# Side-chain requirements for a nanobody against the UPF0122 protein FYJ58_10730

The site considered here, on the UPF0122 protein FYJ58_10730 from Bacillota, posed a problem of mixed chemistry. Its helices displayed leucines and aromatic rings among lysines and acidic residues, so a binder had to accommodate surfaces that avoid water alongside charges that seek it. Wherever an effect on binding or a structure is described below, it was predicted by computation rather than measured.

Target sequence, possibly a single domain of the protein: MNEIVELSLLFDFYGALLKEQKRQIFEDYVLNDLSLSEIASDRGISRQAVHDTVKRCRKELEEYEEKLSLIKKFQSVKQDVHEIQSIAASIKEHDEIDKIQRIVQLSNRILDEL

Starting nanobody (VHH): QLQLVESGGGLVQPGGSLRLSCEASGFTSSLVLTAWYRQAPGKQRELVAFISSNGEADYADSVKGRFTISRDNAKNTVYLQMNSLRPEDTAIYYCAKIIAQPPGRMRTYWGKGTPVTVSS

Computed backbone of the complex, before any changes:
Amino acid sequence: MNEIVELSLLFDFYGALLKEQKRQIFEDYVLNDLSLSEIASDRGISRQAVHDTVKRCRKELEEYEEKLSLIKKFQSVKQDVHEIQSIAASIKEHDEIDKIQRIVQLSNRILDEL
Amino acid sequence: QLQLVESGGGLVQPGGSLRLSCEASGFTSSLVLTAWYRQAPGKQRELVAFISSNGEADYADSVKGRFTISRDNAKNTVYLQMNSLRPEDTAIYYCAKIIAQPPGRMRTYWGKGTPVTVSS
């Protein structure tokens, strides 16, 4: 589902910025596939409180991306690396091997920095 | 080798000031947040402030107006200036680097912590 995938990506980038108890609730919902009722039972709070926490966490994570754009920047770099790899794979002439090696070295360096 | 070294903690009277430093070495990524967390005895670790590589900063409500996070790129160091300190600011303060890594996962690297005690 697009919503769960989107929430998982937000959590992967910004989950460390959430307060610990809220972070654990959000993680259970998004990554561990627990229902709101299961989380509520496990933590001794109401189902509505879990729902409100997840909604608030989503809003907080979206605000971090709006301010910081780390997901957008990472995806842009990843797209550029893939394009470089595609160009390198399309080169068929032997005398361009040094260019291919340099492209591979640079793309690996970029990926290691992420 | 990735290393984070905090310094500047200590004992201070209420109303006093301290400046914490977080010196990083071995980090080459520009897709990074530097954050200060703190943990008081018997409490969960909480975010205090963070700063992005572009200088965007944010603060916990409890420290807004009293704490300032800043960076010195030449020294690869992030500072936390703590003014108007209160007894409830007593905690171990941890520096963290939060770095994007393939395939799109953030990884957190922690320092060892520097203790701050605010005591009358």
């Amino acid at each position: 589902m697009n919503e769960i995938v989107e929430l998982s990506l937000l959590f992967d980038f910004y989950g460390a910025l959430l307060k610990e108890q809220k972070r654990q609730i959000f993680e259970d919902y998004v990554l561990n596939d627990l229902s709101l009722s299961e989380i509520a039972s496990d933590r001794g709070i109401s189902r509505q409180a879990v729902h409100d926490t997840v909604k608030r966490c989503r809003k907080e994570l979206e605000e971090y991306e709006e301010k910081l754009s780390l997901i957008k920047k990472f995806q842009s770099v990843k797209q550029d690396v893939h394009e470089i790899q595609s160009i390198a794979a399309s080169i068929k002439e032997h005398d361009e091997i040094d260019k291919i090696q340099r492209i591979v070295q640079l793309s690996n360096r970029i990926l290691d920095e992420l | 080798q990735l290393q984070l070294v905090e310094s500047g903690g200590g004992l201070v009277q209420p109303g006093g000031s301290l400046r914490l430093s977080c010196e990083a070495s071995g980090f080459t990524s520009s897709l990074v947040l530097t954050a200060w967390y703190r943990q008081a005895p018997g409490k969960q670790r909480e975010l205090v402030a963070f700063i992005s590589s572009n200088g965007e900063a944010d603060y916990a409500d409890s420290v807004k107006g009293r704490f300032t996070i800043s960076r010195d790129n030449a020294k690869n160091t992030v500072y936390l200036q703590m003014n108007s300190l209160r007894p409830e600011d007593t905690a171990i303060y941890y520096c963290a680097k939060i770095i994007a890594q393939p395939p799109g996962r953030m990884r957190t690297y922690w320092g060892k912590g520097t203790p701050v005690t605010v005591s009358s």

Residues are numbered sequentially along each chain, not by an antibody scheme. All mutations were in the nanobody, and each variant was built on and compared with the reference, the best design up to that point.

## CDR1 and CDR2 around target Leu68 to Phe74

The first variant was L31I+V32S+N54D+E56V. In CDR1, Leu31 had rested on target Lys73, Phe74 and Leu114, while Val32 made no lasting contact. In CDR2, Asn54 had grazed target Lys73 and Glu56 lay against target Leu68. The predicted effect was strongly positive, and this variant became the reference.

Ile31 now met target Leu70, Lys73 and Phe74, and Ser32 brushed Leu70. Asp54 formed a salt bridge with target Lys73, and Val56 covered target Leu68 without bringing a charge to it. Better matching of nonpolar surfaces plausibly helped, although no single mutation could be credited.

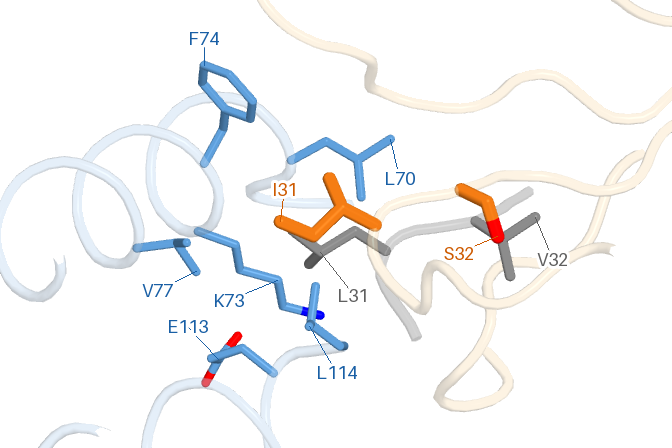
L31I+V32S near target Leu70, Lys73 and Phe74, with old side chains in gray, new ones in orange and target residues in blue. Dashes in these pictures mark polar contacts in a single prediction; the text counts only contacts that most of the models share.

I31D replaced the isoleucine lying on target Leu70, Lys73 and Phe74. Its predicted effect was strongly negative. Aspartate kept only a glancing contact with Leu70, and binder Ala100 lost target Phe74. A short, charged side chain, costly to strip of water, was probably a poor cover for this hydrophobic patch.

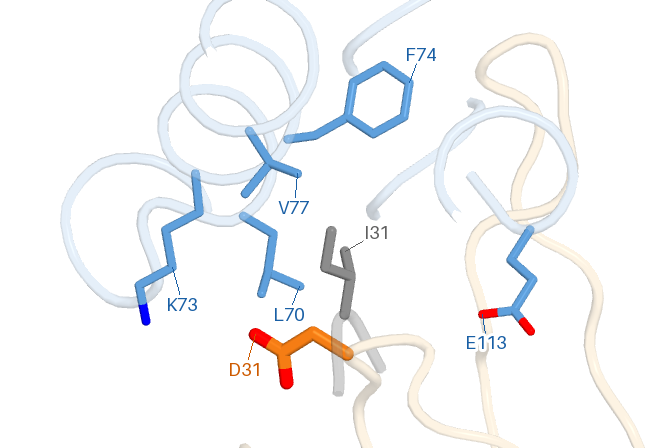
I31D beside target Leu70, Lys73 and Phe74.

S52A+D54N+V56I+P103S altered Ser52 and Val56, both at target Leu68, the Asp54 bridge to target Lys73, and CDR3 Pro103 at the edge of target Phe74. The predicted effect was neutral, and the reference was retained. Ala52, Ile56 and Ser103 kept their predecessors' contacts, whereas Asn54 only skimmed target Lys67 and Leu68. The bridge was either dispensable or offset by new hydrogen bonds, from binder Ser30 to target Lys73 and from the binder's Pro102 backbone to target Lys78.

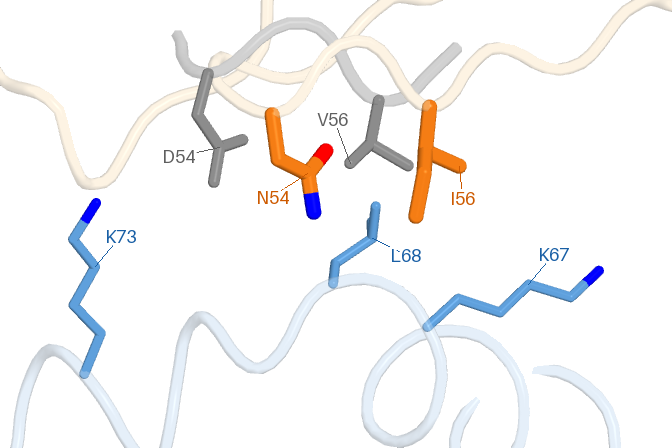
V56I+D54N with target Lys67, Leu68 and Lys73.

L33I+D54F+A57T+I98Y changed Asp54 together with CDR1 Leu33, which sat among target Leu17, Leu68 and Leu70. Ala57 had lacked a stable partner, and CDR3 Ile98 had just reached target Ala16 and Leu17. A large negative effect was predicted. Ile33 touched target Tyr14 and Leu70 only, and binder Leu47 lost target Leu17. Phe54 lay on target Leu70 and Lys73, Thr57 grazed target Lys67, and Tyr98 met target Ala16. These additions apparently did not repay the disturbed leucine packing, though the mutations were not separated.

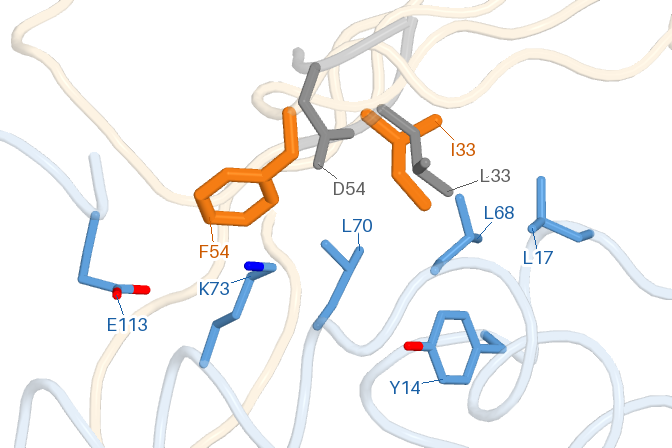
L33I+D54F among target Tyr14, Leu17, Leu68, Leu70 and Lys73.

## The target's Asp12–Phe13 patch and neighboring leucines

M106A shortened a CDR3 methionine that lay against target Asp12 and Phe13 and shared a backbone hydrogen bond with Asp12. The predicted effect was negligible, and the mutation was not kept. Alanine still touched both residues and bonded to Asp12 through its backbone. Binder Ile98 and Ala100 gained target Phe13, while Leu33 lost target Leu70. The main chain seemed to matter more here than the long side chain.

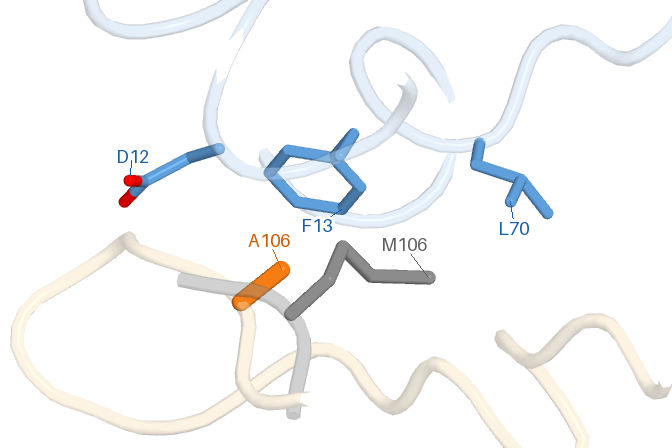
M106A next to target Asp12 and Phe13.

S52V enlarged the CDR2 serine at the margin of target Leu68. Here the predicted effect was strongly negative. Valine settled against Leu68, but binder Leu33 lost both target Leu68 and Leu70. The branched side chain may have acted as a wedge, gaining a local contact at the expense of more valuable ones.

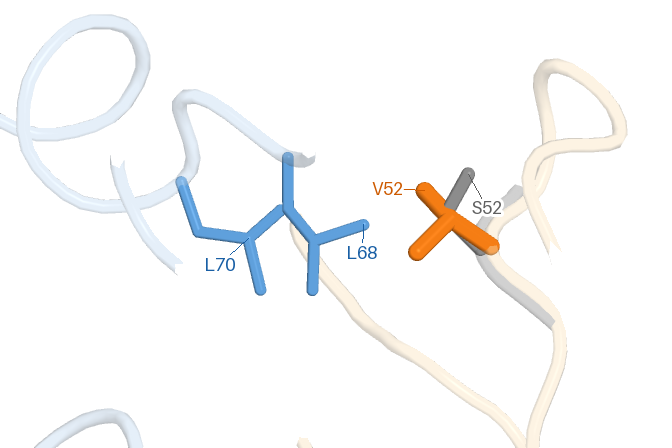
S52V beside target Leu68 and Leu70.

F50V+S52W+V56W+M106L removed the CDR2 ring that spanned target Leu17, Tyr64 and Leu68, enlarged two residues facing Leu68, and replaced the methionine on target Asp12 and Phe13. The predicted effect was strongly negative, and no reliable binding geometry emerged. Loss of the ring and crowding by the tryptophans were both possible causes.

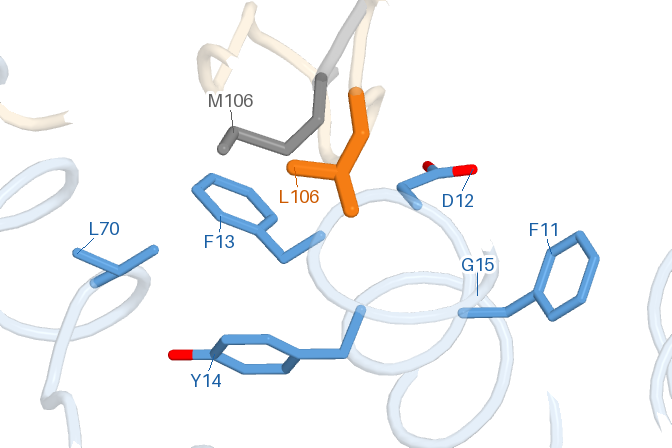
M106L near target Asp12 and Phe13, with the variant superimposed on the reference pose.

In I31W+A100W+P103I+G104S, every replaced residue had bordered target Phe74, Ile31 and Ala100 closely and Pro103 and Gly104 faintly. The combination had a negative predicted effect. Trp31 retained only target Leu70, while Trp100 touched target Leu70 and Phe13 and hydrogen-bonded to the latter's backbone. Ile103 and Ser104 now covered target Phe74.

Elsewhere, binder Asp58 leaned on target Lys67, and Met106 reached target Ala16 but lost its backbone bond to target Asp12. Binder Leu33 and Phe50 parted from target Leu70 and Leu17, respectively. The large rings had perhaps been accommodated by rearranging the interface at a net cost.

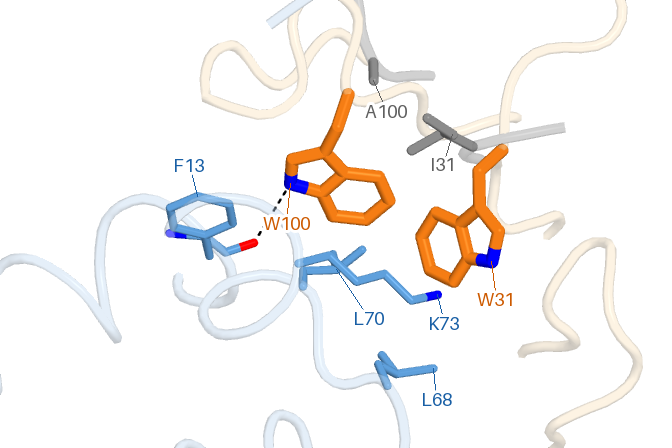
I31W+A100W near target Phe13, Leu70 and Lys73, with the reference binder superimposed on the new pose.

R105N exchanged the CDR3 arginine resting on target Asp12. The predicted effect was neutral, so arginine stayed. Asparagine hydrogen-bonded to Asp12 through both backbone and side chain and touched target Phe13, but binder Met106 lost its own backbone bond to Asp12. One polar arrangement appeared to substitute for another.

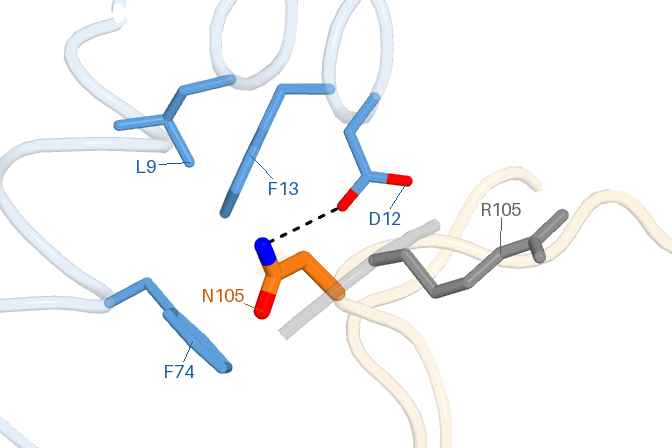
R105N with target Leu9, Asp12 and Phe13.

## Positions 31 and 33 and the interface rim

I31H put an imidazole in place of the aliphatic group on target Leu70, Lys73 and Phe74. This produced a large negative predicted effect. Histidine kept Lys73 but otherwise faced target Glu113 and Leu114, hydrogen-bonding to the Glu113 backbone, and binder Ala100 again lost target Phe74. As with aspartate, the likely cost lay in poorer coverage of the hydrophobic patch.

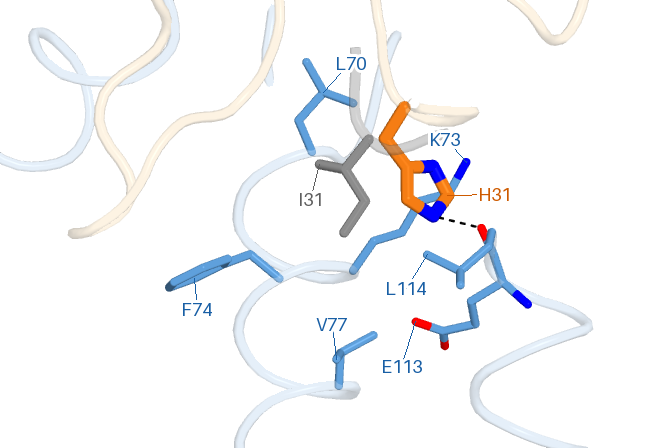
I31H among target Leu70, Lys73, Phe74, Glu113 and Leu114.

S29A+L33K+D54P+D58P involved Ser29, at the fringe of target Leu114, Leu33 in the target's leucine cluster, and Asp54 and Asp58, which bridged to target Lys73 and Lys67. The predicted effect was strongly negative, and the complex could not be modelled with confidence. Burying a lysine among leucines would be costly, but the prolines also removed both carboxylates and may have distorted CDR2.

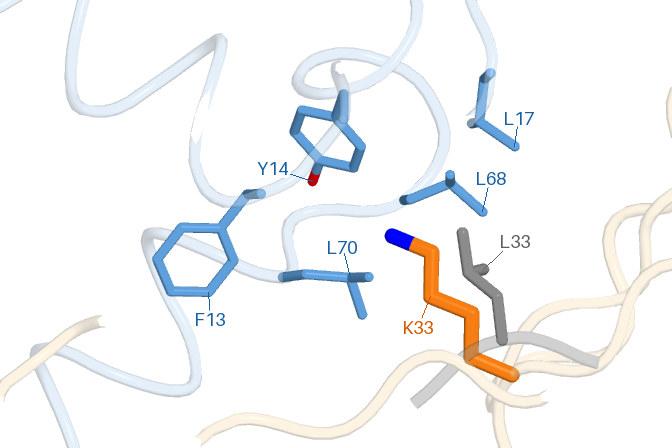
L33K near target Leu17, Leu68 and Leu70, with the variant placed on the reference pose.

L33Q+F50Y+D58E+R105K made Leu33 and Phe50, both on target Leu17 and Leu68, more polar, while conserving the charges facing target Lys67 and Asp12. Again a strongly negative effect was predicted, with the binder's placement uncertain. An amide stranded among leucines was a reasonable suspect, though no contacts were available to confirm it.

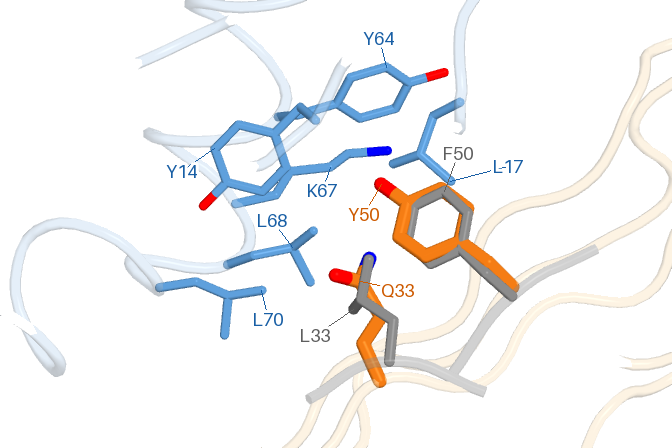
F50Y+L33Q near target Leu17, Tyr64, Leu68 and Leu70, with the variant overlaid on the reference pose.

D54W+D58Y+G104L+M106W added bulk at both bridging aspartates, at Gly104 near target Phe13 and Phe74, and at Met106 on target Asp12 and Phe13. Its predicted effect was strongly negative, and it yielded no dependable model of the complex. Crowding, removal of both salt bridges, or the two together could have been responsible.

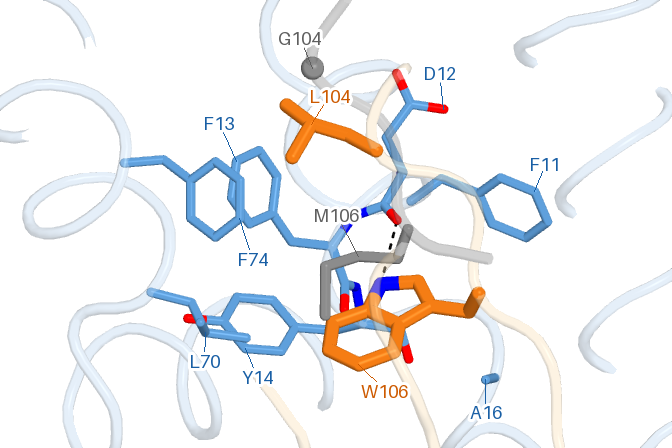
M106W+G104L with target Asp12, Phe13 and Phe74.

T34N+D54N+V56A+P103S changed Thr34, which had no persistent partner, and the residues facing target Lys73, Leu68 and Phe74, respectively. The predicted effect was neutral, and the reference stood. Neither asparagine engaged the target steadily. Ala56 lightly touched target Lys67 and Leu68, Ser103 stayed near target Phe74, and the binder's Ala57 backbone gained a hydrogen bond to Lys67. Neither Asp54 nor Val56 therefore seemed indispensable.

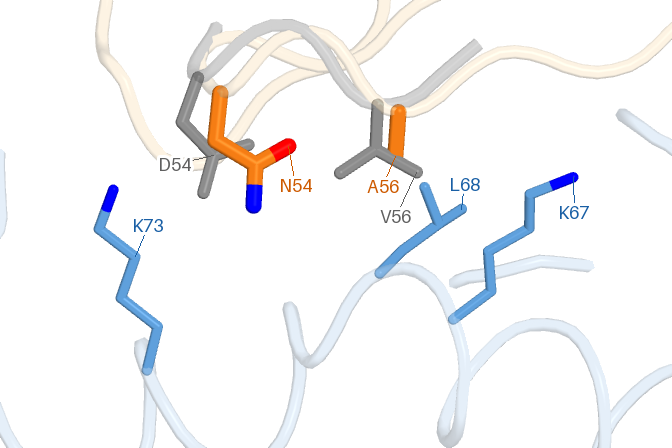
V56A+D54N beside target Lys67, Leu68 and Lys73.

T28L+D58W+I98W+R105N replaced Thr28, marginally on target Leu114, Asp58, paired with target Lys67, Ile98, near target Ala16 and Leu17, and Arg105, on target Asp12. The effect was predicted to be strongly negative. Leu28 and Trp58 found no stable partners, Trp98 pressed on target Ala16 and Leu17, and Asn105 bonded to target Asp12 and touched target Phe13. Binder Ile31 and Leu33 both lost target Leu70, and Met106 lost its backbone bond. Since R105N alone had been neutral, the bulk of Trp98 or the missing Asp58 bridge was a likelier cause.

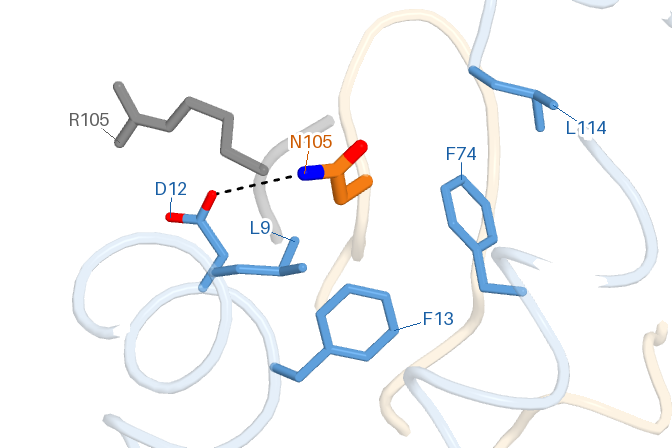
R105N near target Asp12, Phe13 and Phe74.

## Around target Leu17, Leu68 and Leu70

L33W placed an indole where leucine had joined target Leu17, Leu68 and Leu70. The predicted effect was strongly negative, with no trustworthy pose. Because tryptophan is itself largely nonpolar, this single mutation suggested that position 33 was restricted by size and shape.

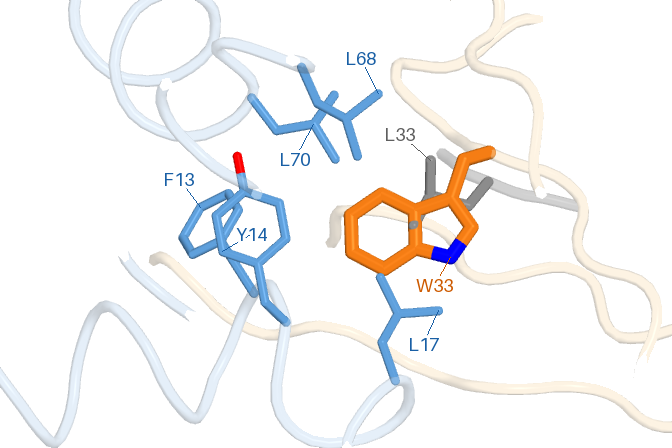
L33W with target Leu17, Leu68 and Leu70.

S52R lengthened the serine that skimmed target Leu68 and gave it a charge. A large negative effect was predicted. Arginine lay across target Leu68 and Leu70 and hydrogen-bonded to the Leu68 backbone, but it approached target Lys73, whose bridge to binder Asp54 was lost. Repulsion may have contributed, although the similar result with uncharged valine pointed to limited room as well.

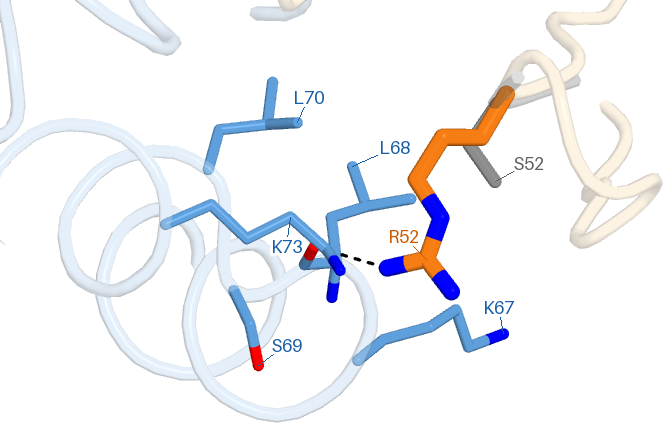
S52R among target Leu68, Leu70 and Lys73.

I98L moved the branch point of the CDR3 side chain that lightly contacted target Ala16 and Leu17. The predicted effect was positive, and the variant became the reference. Leucine made the same faint contacts, which did not explain the gain. Binder Ala100, however, now reached target Phe13, and the Pro103 backbone hydrogen-bonded to target Lys78, suggesting that the loop had seated more favorably.

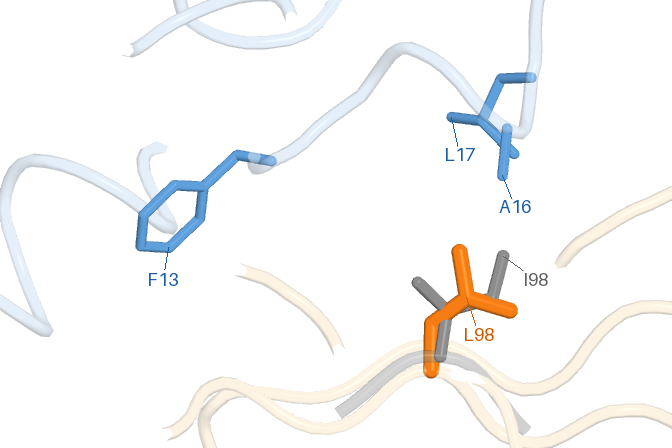
I98L beside target Phe13, Ala16 and Leu17.

## The interface as a whole

The best design overall carried L31I+V32S+N54D+E56V+I98L, with a strongly positive predicted effect relative to the start and a confidently modelled interface.

Final sequence: QLQLVESGGGLVQPGGSLRLSCEASGFTSSISLTAWYRQAPGKQRELVAFISSDGVADYADSVKGRFTISRDNAKNTVYLQMNSLRPEDTAIYYCAKLIAQPPGRMRTYWGKGTPVTVSS

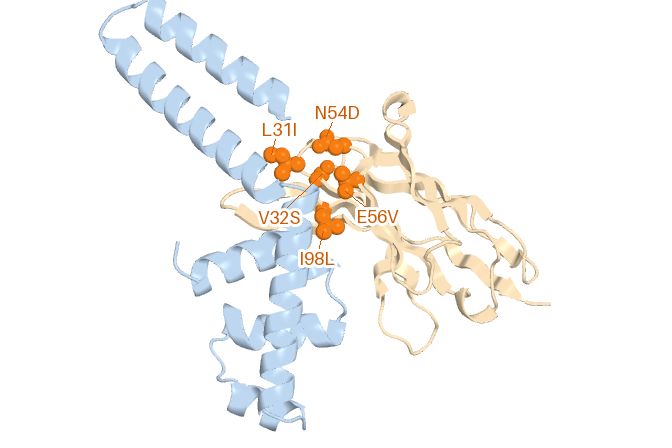
The final complex, with the target in pale blue, the binder in pale orange and side chains differing from the start as orange spheres.

The predictions favored a closely fitted hydrophobic center: binder Ile31 on target Leu70, Lys73 and Phe74, and Leu33 among target Leu17, Leu68 and Leu70. Binder Leu47, Phe50 and Val56 extended this surface, although none was varied alone. In CDR3 they favored Leu98, with Ala100 against target Phe13 and Phe74.

The rim appeared more permissive. Binder Asp54 and Asp58 complemented target Lys73 and Lys67, but variants with Asn54 and either alanine or isoleucine at 56 fared about as well. Positions 105 and 106 accepted smaller residues that preserved hydrogen bonding to target Asp12.

The predictions disfavored aspartate or histidine at 31, tryptophan and probably polar residues at 33, and every residue tried at 52 that was larger than serine or alanine. Combinations that introduced several bulky aromatics also ranked lower. Overall, they favored preserving the fit over the target's leucines and Phe74 above adding contacts that displaced it.